Substitutions in a minibinder against cyanate hydratase

Target, cyanate hydratase: MLGRMTRNQLTEQIVVARLAKGLTWQELADAIGRPLLWTTSALLGQHPIPAELGRILVDKLGLDESAVPVLAAPPMRGGLPTAVPTDPTIYRFYEALQVYGGALKEVIAEQFGDGIMSAINFSVDLQKKPHPSGDRVVVTFDGKFLPYQWVSSEQ

Starting binder: GREEFDKIFGALKEEFTALIKESRENGKLKTEKQREAVYDKIKDRLDDVVINYLEQSLRNGTYTQENFSIFESMALSLLDYMYQKIYQ

Computed backbone of the complex, before any changes:
């Protein structure tokens, strides 16, 4: 490339480099002291990674230093190739929103009011929970509720 | 569009830079609790900016998922930049 690679090209290089070096996502998260799912999501192109942290990851992955500013740039959010995911693992989460999204909106509105959960004061955690009939995937979304202030915005 | 977003986040960057500089000069970035307090203040300010943008775009009929995603991405990028400045 003419001295600049796209964020998508970098994401592909990261995936290949991680496998080539036998690194787990947990090891990469540990290297920068950030949560596993946030680190994995950021490396897959969904969060900017500050230069200090990006340098650690780039060095560990054996990538060129030119990747550091690419990681730090704000990405286009929505890294899946289609609006409706076709991968079965990813689709199951989309399916959950199809079934529960309306209920989530109604119950949130009733308990919190009109508004939206923050993407800024927000975290996602993933736990493997043992169970006699098979391990459970437990995902927790924890976000600050942001009420709309329709009356105040009129002023 | 994007020019409007650049103006908004440019002004916020100046505001947060001044906040961090003042906090450091007053010895209010020495402990983890102090750094977290400044970081939380920046997050809360960005929450207000994002919800105000979303609310106005819905009210005036200009909302698109793409533009909102870009706006939030810029807010998160600015947040991470300020995190670096807080923790140096």

All structures and binding outcomes here were computed rather than measured.

Step 1. With glutamine in place of the binder's Arg59, predicted recognition of the target equalled that of the starting sequence. On helix 2, the arginine had only grazed the target's Trp150 and Ser153, whereas glutamine rested against Trp150. Helix 3 also picked up contacts with target Met76 and Arg77, but with no net benefit, the start remained the parent sequence.

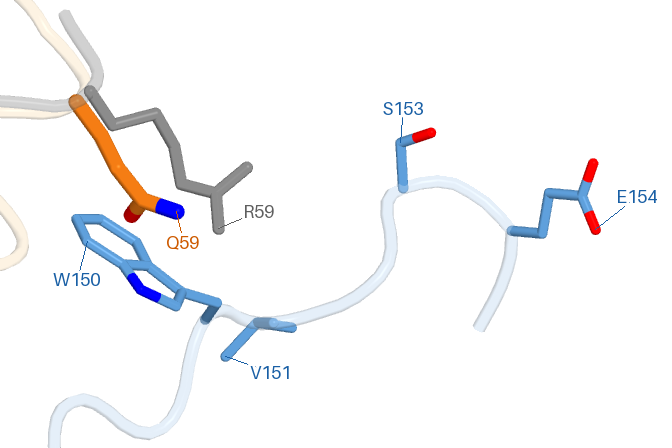
Glutamine (orange) in place of Arg59 (gray), with target Trp150, Val151, Ser153 and Glu154 in blue. The close-ups each come from a single predicted structure, whose polar contacts are dashed; the text goes by what most predictions agree on, which may be fewer bonds.

Step 2. Given asparagine in place of Gln56, tryptophan in place of Ser69, aspartate in place of Glu72 and phenylalanine in place of Leu76, the binder was expected to hold the target about as tightly as the parent sequence did. Asn56 reached target Trp150, and the other three engaged target Arg77, Asp72 through a salt bridge. Losses elsewhere, including the salt bridge from binder Asp47 to target Lys144, may have cancelled these gains. None of the four was kept.

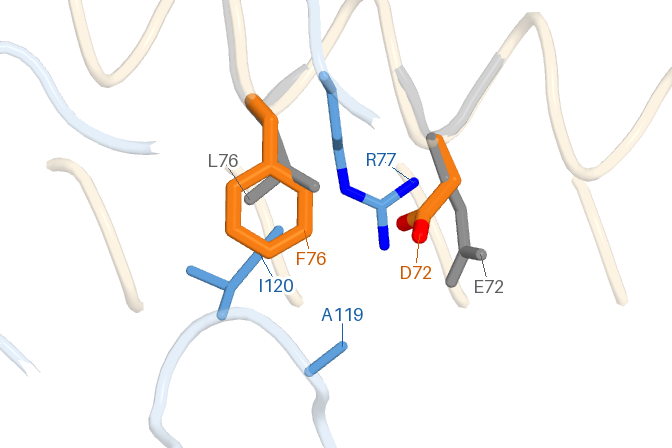
Phenylalanine in place of Leu76 and aspartate in place of Glu72, with target Arg77, Ala119 and Ile120 and the old binder overlaid on the new pose.

Step 3. Serine in place of Glu55 was likely an improvement. This helix 2 glutamate had lain along the target's Tyr148, Gln149 and Trp150, hydrogen bonding to the backbone of the last two. Serine kept the Gln149 bond, while binder Arg59 gained its own bond to that backbone and binder Ile51 reached target Pro147. A small hydroxyl side chain may have let the helix settle against this stretch without burying a charge. The variant became the parent sequence.

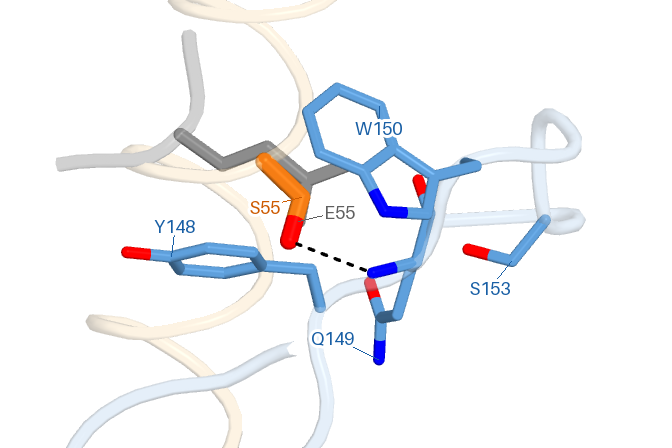
Serine in place of Glu55, with target Tyr148, Gln149, Trp150 and Ser153.

Step 4. The variant with threonine in place of Arg59 was modelled as neither stronger nor weaker than the parent sequence. Arginine had bonded to the backbone of target Gln149 and leaned on Trp150 and Ser152, while threonine merely brushed Trp150. New contacts from binder Ile51 to target Ile116 and Gln149 perhaps compensated. Arg59 stayed.

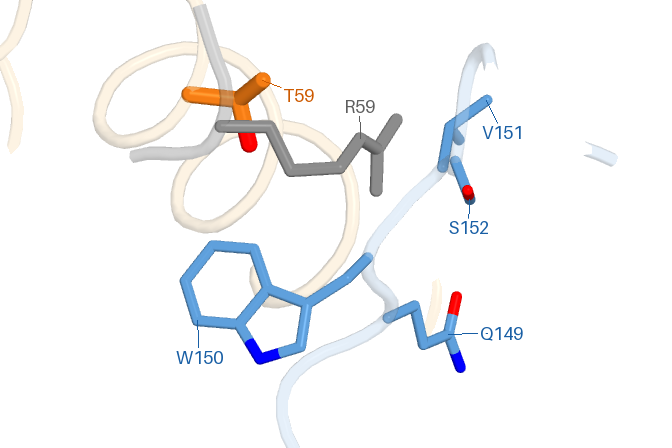
Threonine in place of Arg59, with target Gln149, Trp150, Val151 and Ser152.

Step 5. With asparagine in place of Gln88, predicted binding stayed put. Neither amide made a lasting contact with the target from the binder's C-terminus, which probably explained the indifference to side chain length. The substitution was not carried forward.

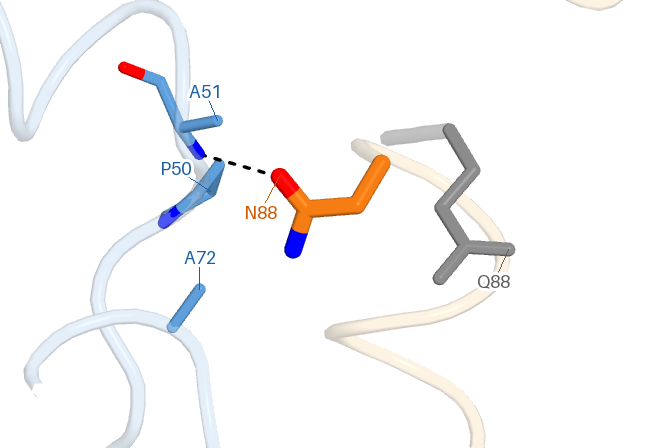
Asparagine in place of Gln88, with target Pro50, Ala51 and Ala72 and the old binder overlaid on the new pose.

Step 6. On this prediction, glutamine in place of Arg59, asparagine in place of Ser73, isoleucine in place of Leu76 and alanine in place of Leu79 made binding no different. Position 59 traded its backbone hydrogen bond with target Gln149 for one with Val151. On helix 3, Asn73 settled against target Arg77, Ile76 kept that arginine but lost target Ile120, and Ala79 skimmed Ile120 as the leucine had. The exchanges apparently balanced, and the parent sequence stood.

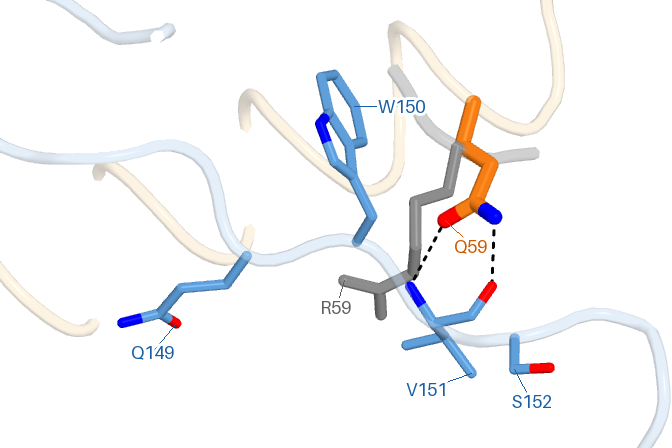
Glutamine in place of Arg59, with target Gln149, Trp150, Val151 and Ser152.

Step 7. With glutamine in place of Arg59, isoleucine in place of Leu76, glutamate in place of Tyr81 and valine in place of Gln84, computed recognition improved over the parent sequence. Gln59 and Ile76 behaved as in step 6, and position 81 had no stable target contact before or after. Val84 sat against the target's Pro48 and Pro50, where glutamine had made only glancing contact. A compact nonpolar side chain suits proline rings, making valine a plausible contributor, although its effect was not isolated. All four substitutions were carried forward.

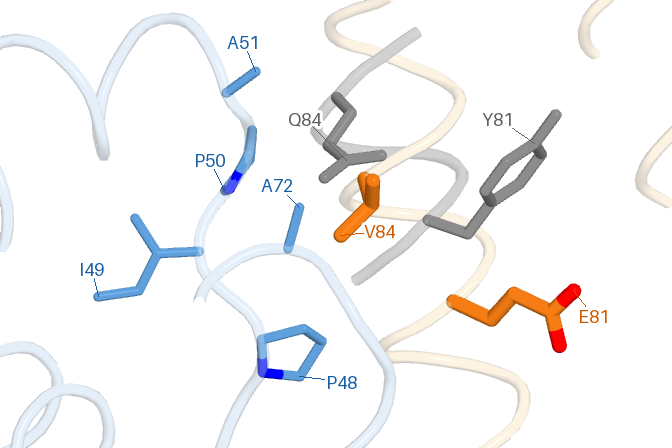
Valine in place of Gln84 and glutamate in place of Tyr81, with target Pro48, Ile49, Pro50, Ala51 and Ala72.

Step 8. After receiving tyrosine in place of Glu32, tryptophan in place of Lys43, tyrosine in place of Leu46 and tyrosine in place of Val84, the binder was predicted to bind far less tightly. In the parent sequence, Glu32 had paired with target Arg34, Lys43 and Leu46 had met target Ile120, and Val84 had covered the two target prolines. The variant could not be placed reliably, so its contacts were unknown. Four aromatic rings may have been too bulky, and the set was dropped.

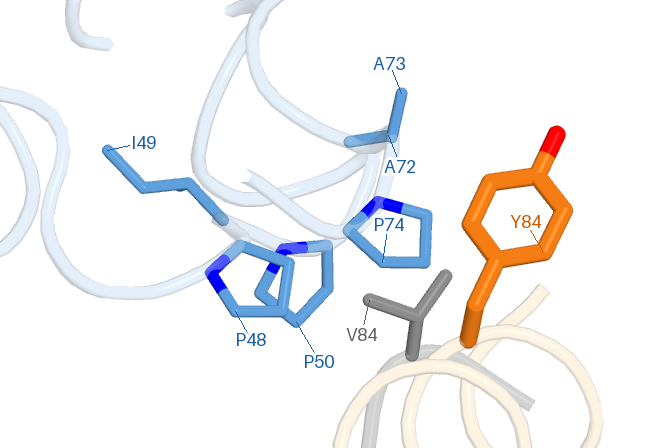
Tyrosine in place of Val84, with target Pro48, Ile49, Pro50, Ala72, Ala73 and Pro74.

Step 9. Isoleucine in place of Ser55, tryptophan in place of Leu58, methionine in place of Gln59 and isoleucine in place of Tyr87 were together likely a large setback. Hydrogen bonds vanished between Ser55 and the target's Gln149 backbone, Gln59 and its Val151 backbone, and Tyr87 and its Arg34. Ile55 and Trp58 touched only target Tyr148, and Met59 found no steady partner. Nonpolar side chains cannot replace such bonds, a plausible reason for the decline, though no single substitution could be blamed. The parent sequence was retained.

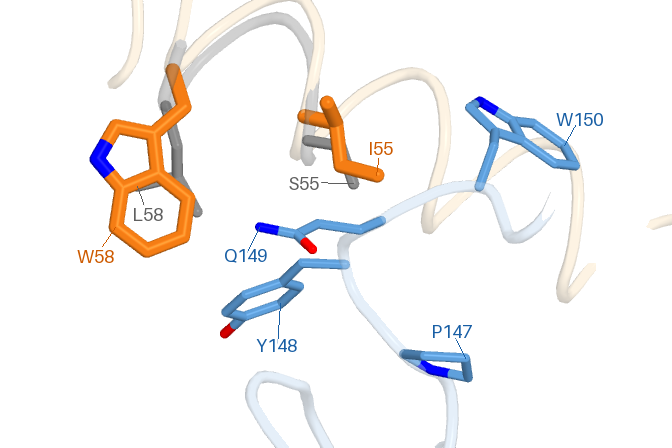
Isoleucine in place of Ser55 and tryptophan in place of Leu58, with target Pro147, Tyr148, Gln149 and Trp150.

Step 10. Built with tyrosine in place of Ile51, leucine in place of Ser55, tyrosine in place of Ala75 and tryptophan in place of Tyr87, this variant was predicted to be much the weaker binder. Ile51 had nestled among target Ile116 and Leu146 through Gln149, while Ser55 and Tyr87 had supplied hydrogen bonds. No trustworthy arrangement of the new complex emerged. Every replacement was larger, so crowding was a possible cause, and none was kept.

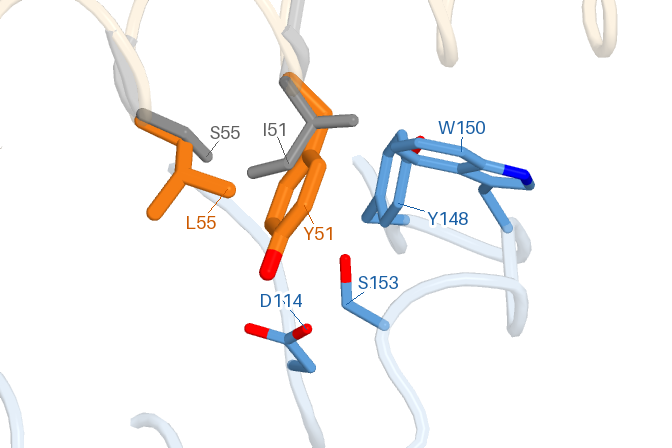
Tyrosine in place of Ile51 and leucine in place of Ser55, with target Asp114, Tyr148, Trp150 and Ser153 and the old binder overlaid on the new pose.

Step 11. With methionine in place of Leu46, modelled binding held level. Both side chains lay against the target's Ile120 from helix 2, suggesting that either medium-sized hydrophobic residue served. Packing gained along helix 3 came with packing lost at binder Lys43 and Ile51, and the leucine stayed.

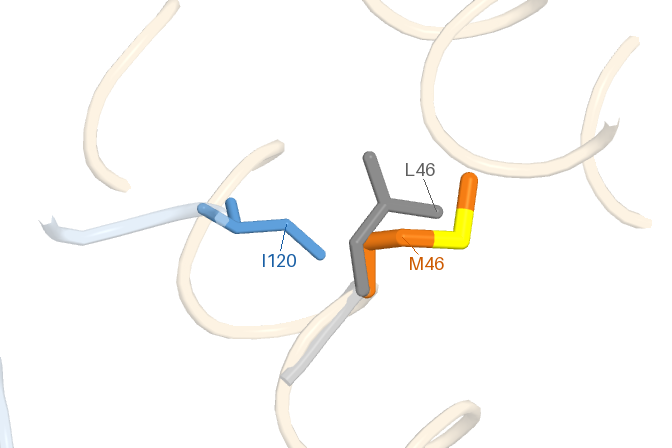
Methionine in place of Leu46, with target Ile120.

Step 12. By prediction, asparagine in place of Asp44, tryptophan in place of Asp47, valine in place of Ile51 and tryptophan in place of Ile76 made binding far weaker. Both aspartates had formed salt bridges with target Lys144 and hydrogen bonds with target Asn121, and Asp47 had also bonded to target Ser118. The variant had no dependable binding mode. Removing both charges may have undone this polar network, although trimming Ile51 or adding bulk beside target Arg77 could also have mattered. The set was discarded.

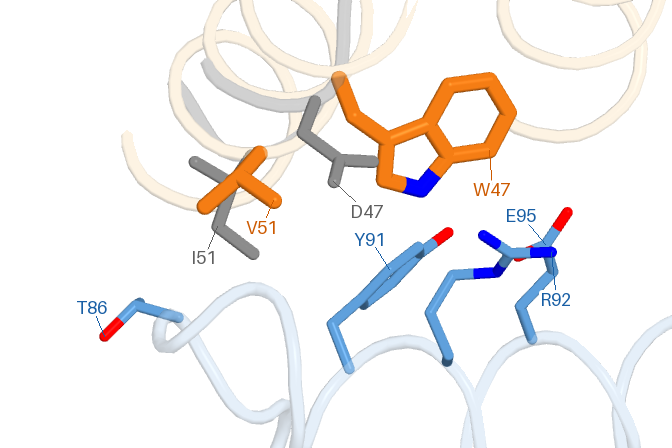
Tryptophan in place of Asp47 and valine in place of Ile51, with target Thr86, Tyr91, Arg92 and Glu95 and the old binder overlaid on the new pose.

Step 13. With tyrosine in place of Glu32, predicted recognition was slightly poorer than in the parent sequence. The salt bridge to target Arg34 gave way to packing against that arginine and a hydrogen bond to target Glu52, apparently an inferior trade. So mild a loss suggested that this substitution alone did not account for step 8. Glu32 was retained.

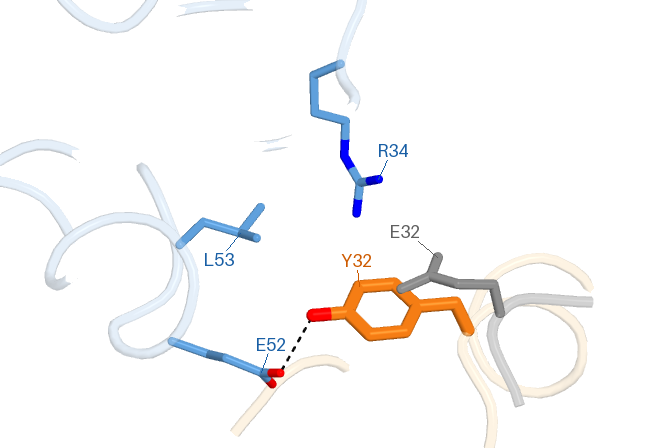
Tyrosine in place of Glu32, with target Arg34, Glu52 and Leu53.

Step 14. Given glycine in place of Asp80, the binder was expected to bind slightly more tightly. From helix 3, the aspartate had hydrogen bonded to the target's His47, touched its Pro48 and formed a salt bridge with its Arg77. Glycine scarcely reached Pro48, so the contacts did not explain the gain. The substitution was kept.

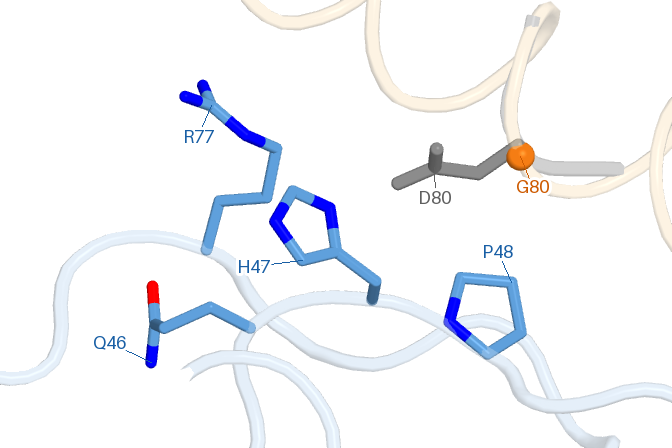
Glycine in place of Asp80, with target Gln46, His47, Pro48 and Arg77.

The best design came from step 14, differing from the start by Ser55, Gln59, Ile76, Gly80, Glu81 and Val84. It was predicted to bind far better than the start, with a confidently modelled interface.

Final binder: GREEFDKIFGALKEEFTALIKESRENGKLKTEKQREAVYDKIKDRLDDVVINYLSQSLQNGTYTQENFSIFESMAISLLGEMYVKIYQ

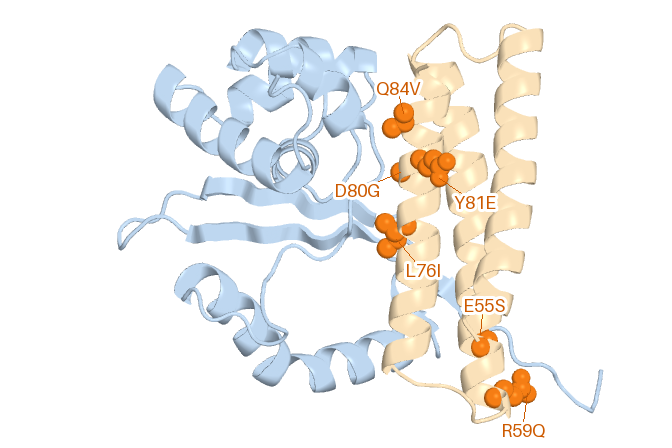
The whole final complex, with the target pale blue, the binder pale orange and side chains that differ from the start as orange spheres.

On the binder's helix 2, the predictions favored keeping acidic residues at 44 and 47, facing target Lys144 and Asn121, and, more mildly, at 32, facing target Arg34. Aliphatic residues at 46, 50, 51, 54 and 58 covered the target's Ile116, Ile120, Leu146 and Tyr148. Small, polar serine at 55, bonded to the target's Gln149 backbone, gave the clearest gain from a single substitution, while position 59 tolerated arginine, glutamine or threonine.

On helix 3, the favored design set Tyr83, Val84 and Tyr87 around target Pro50, with both tyrosines hydrogen bonding to target Arg34, and needed no side chain at 80. The predictions argued against crowding these contact positions with several larger residues or stripping out their hydrogen bonds and salt bridges, though every large loss involved several substitutions at once.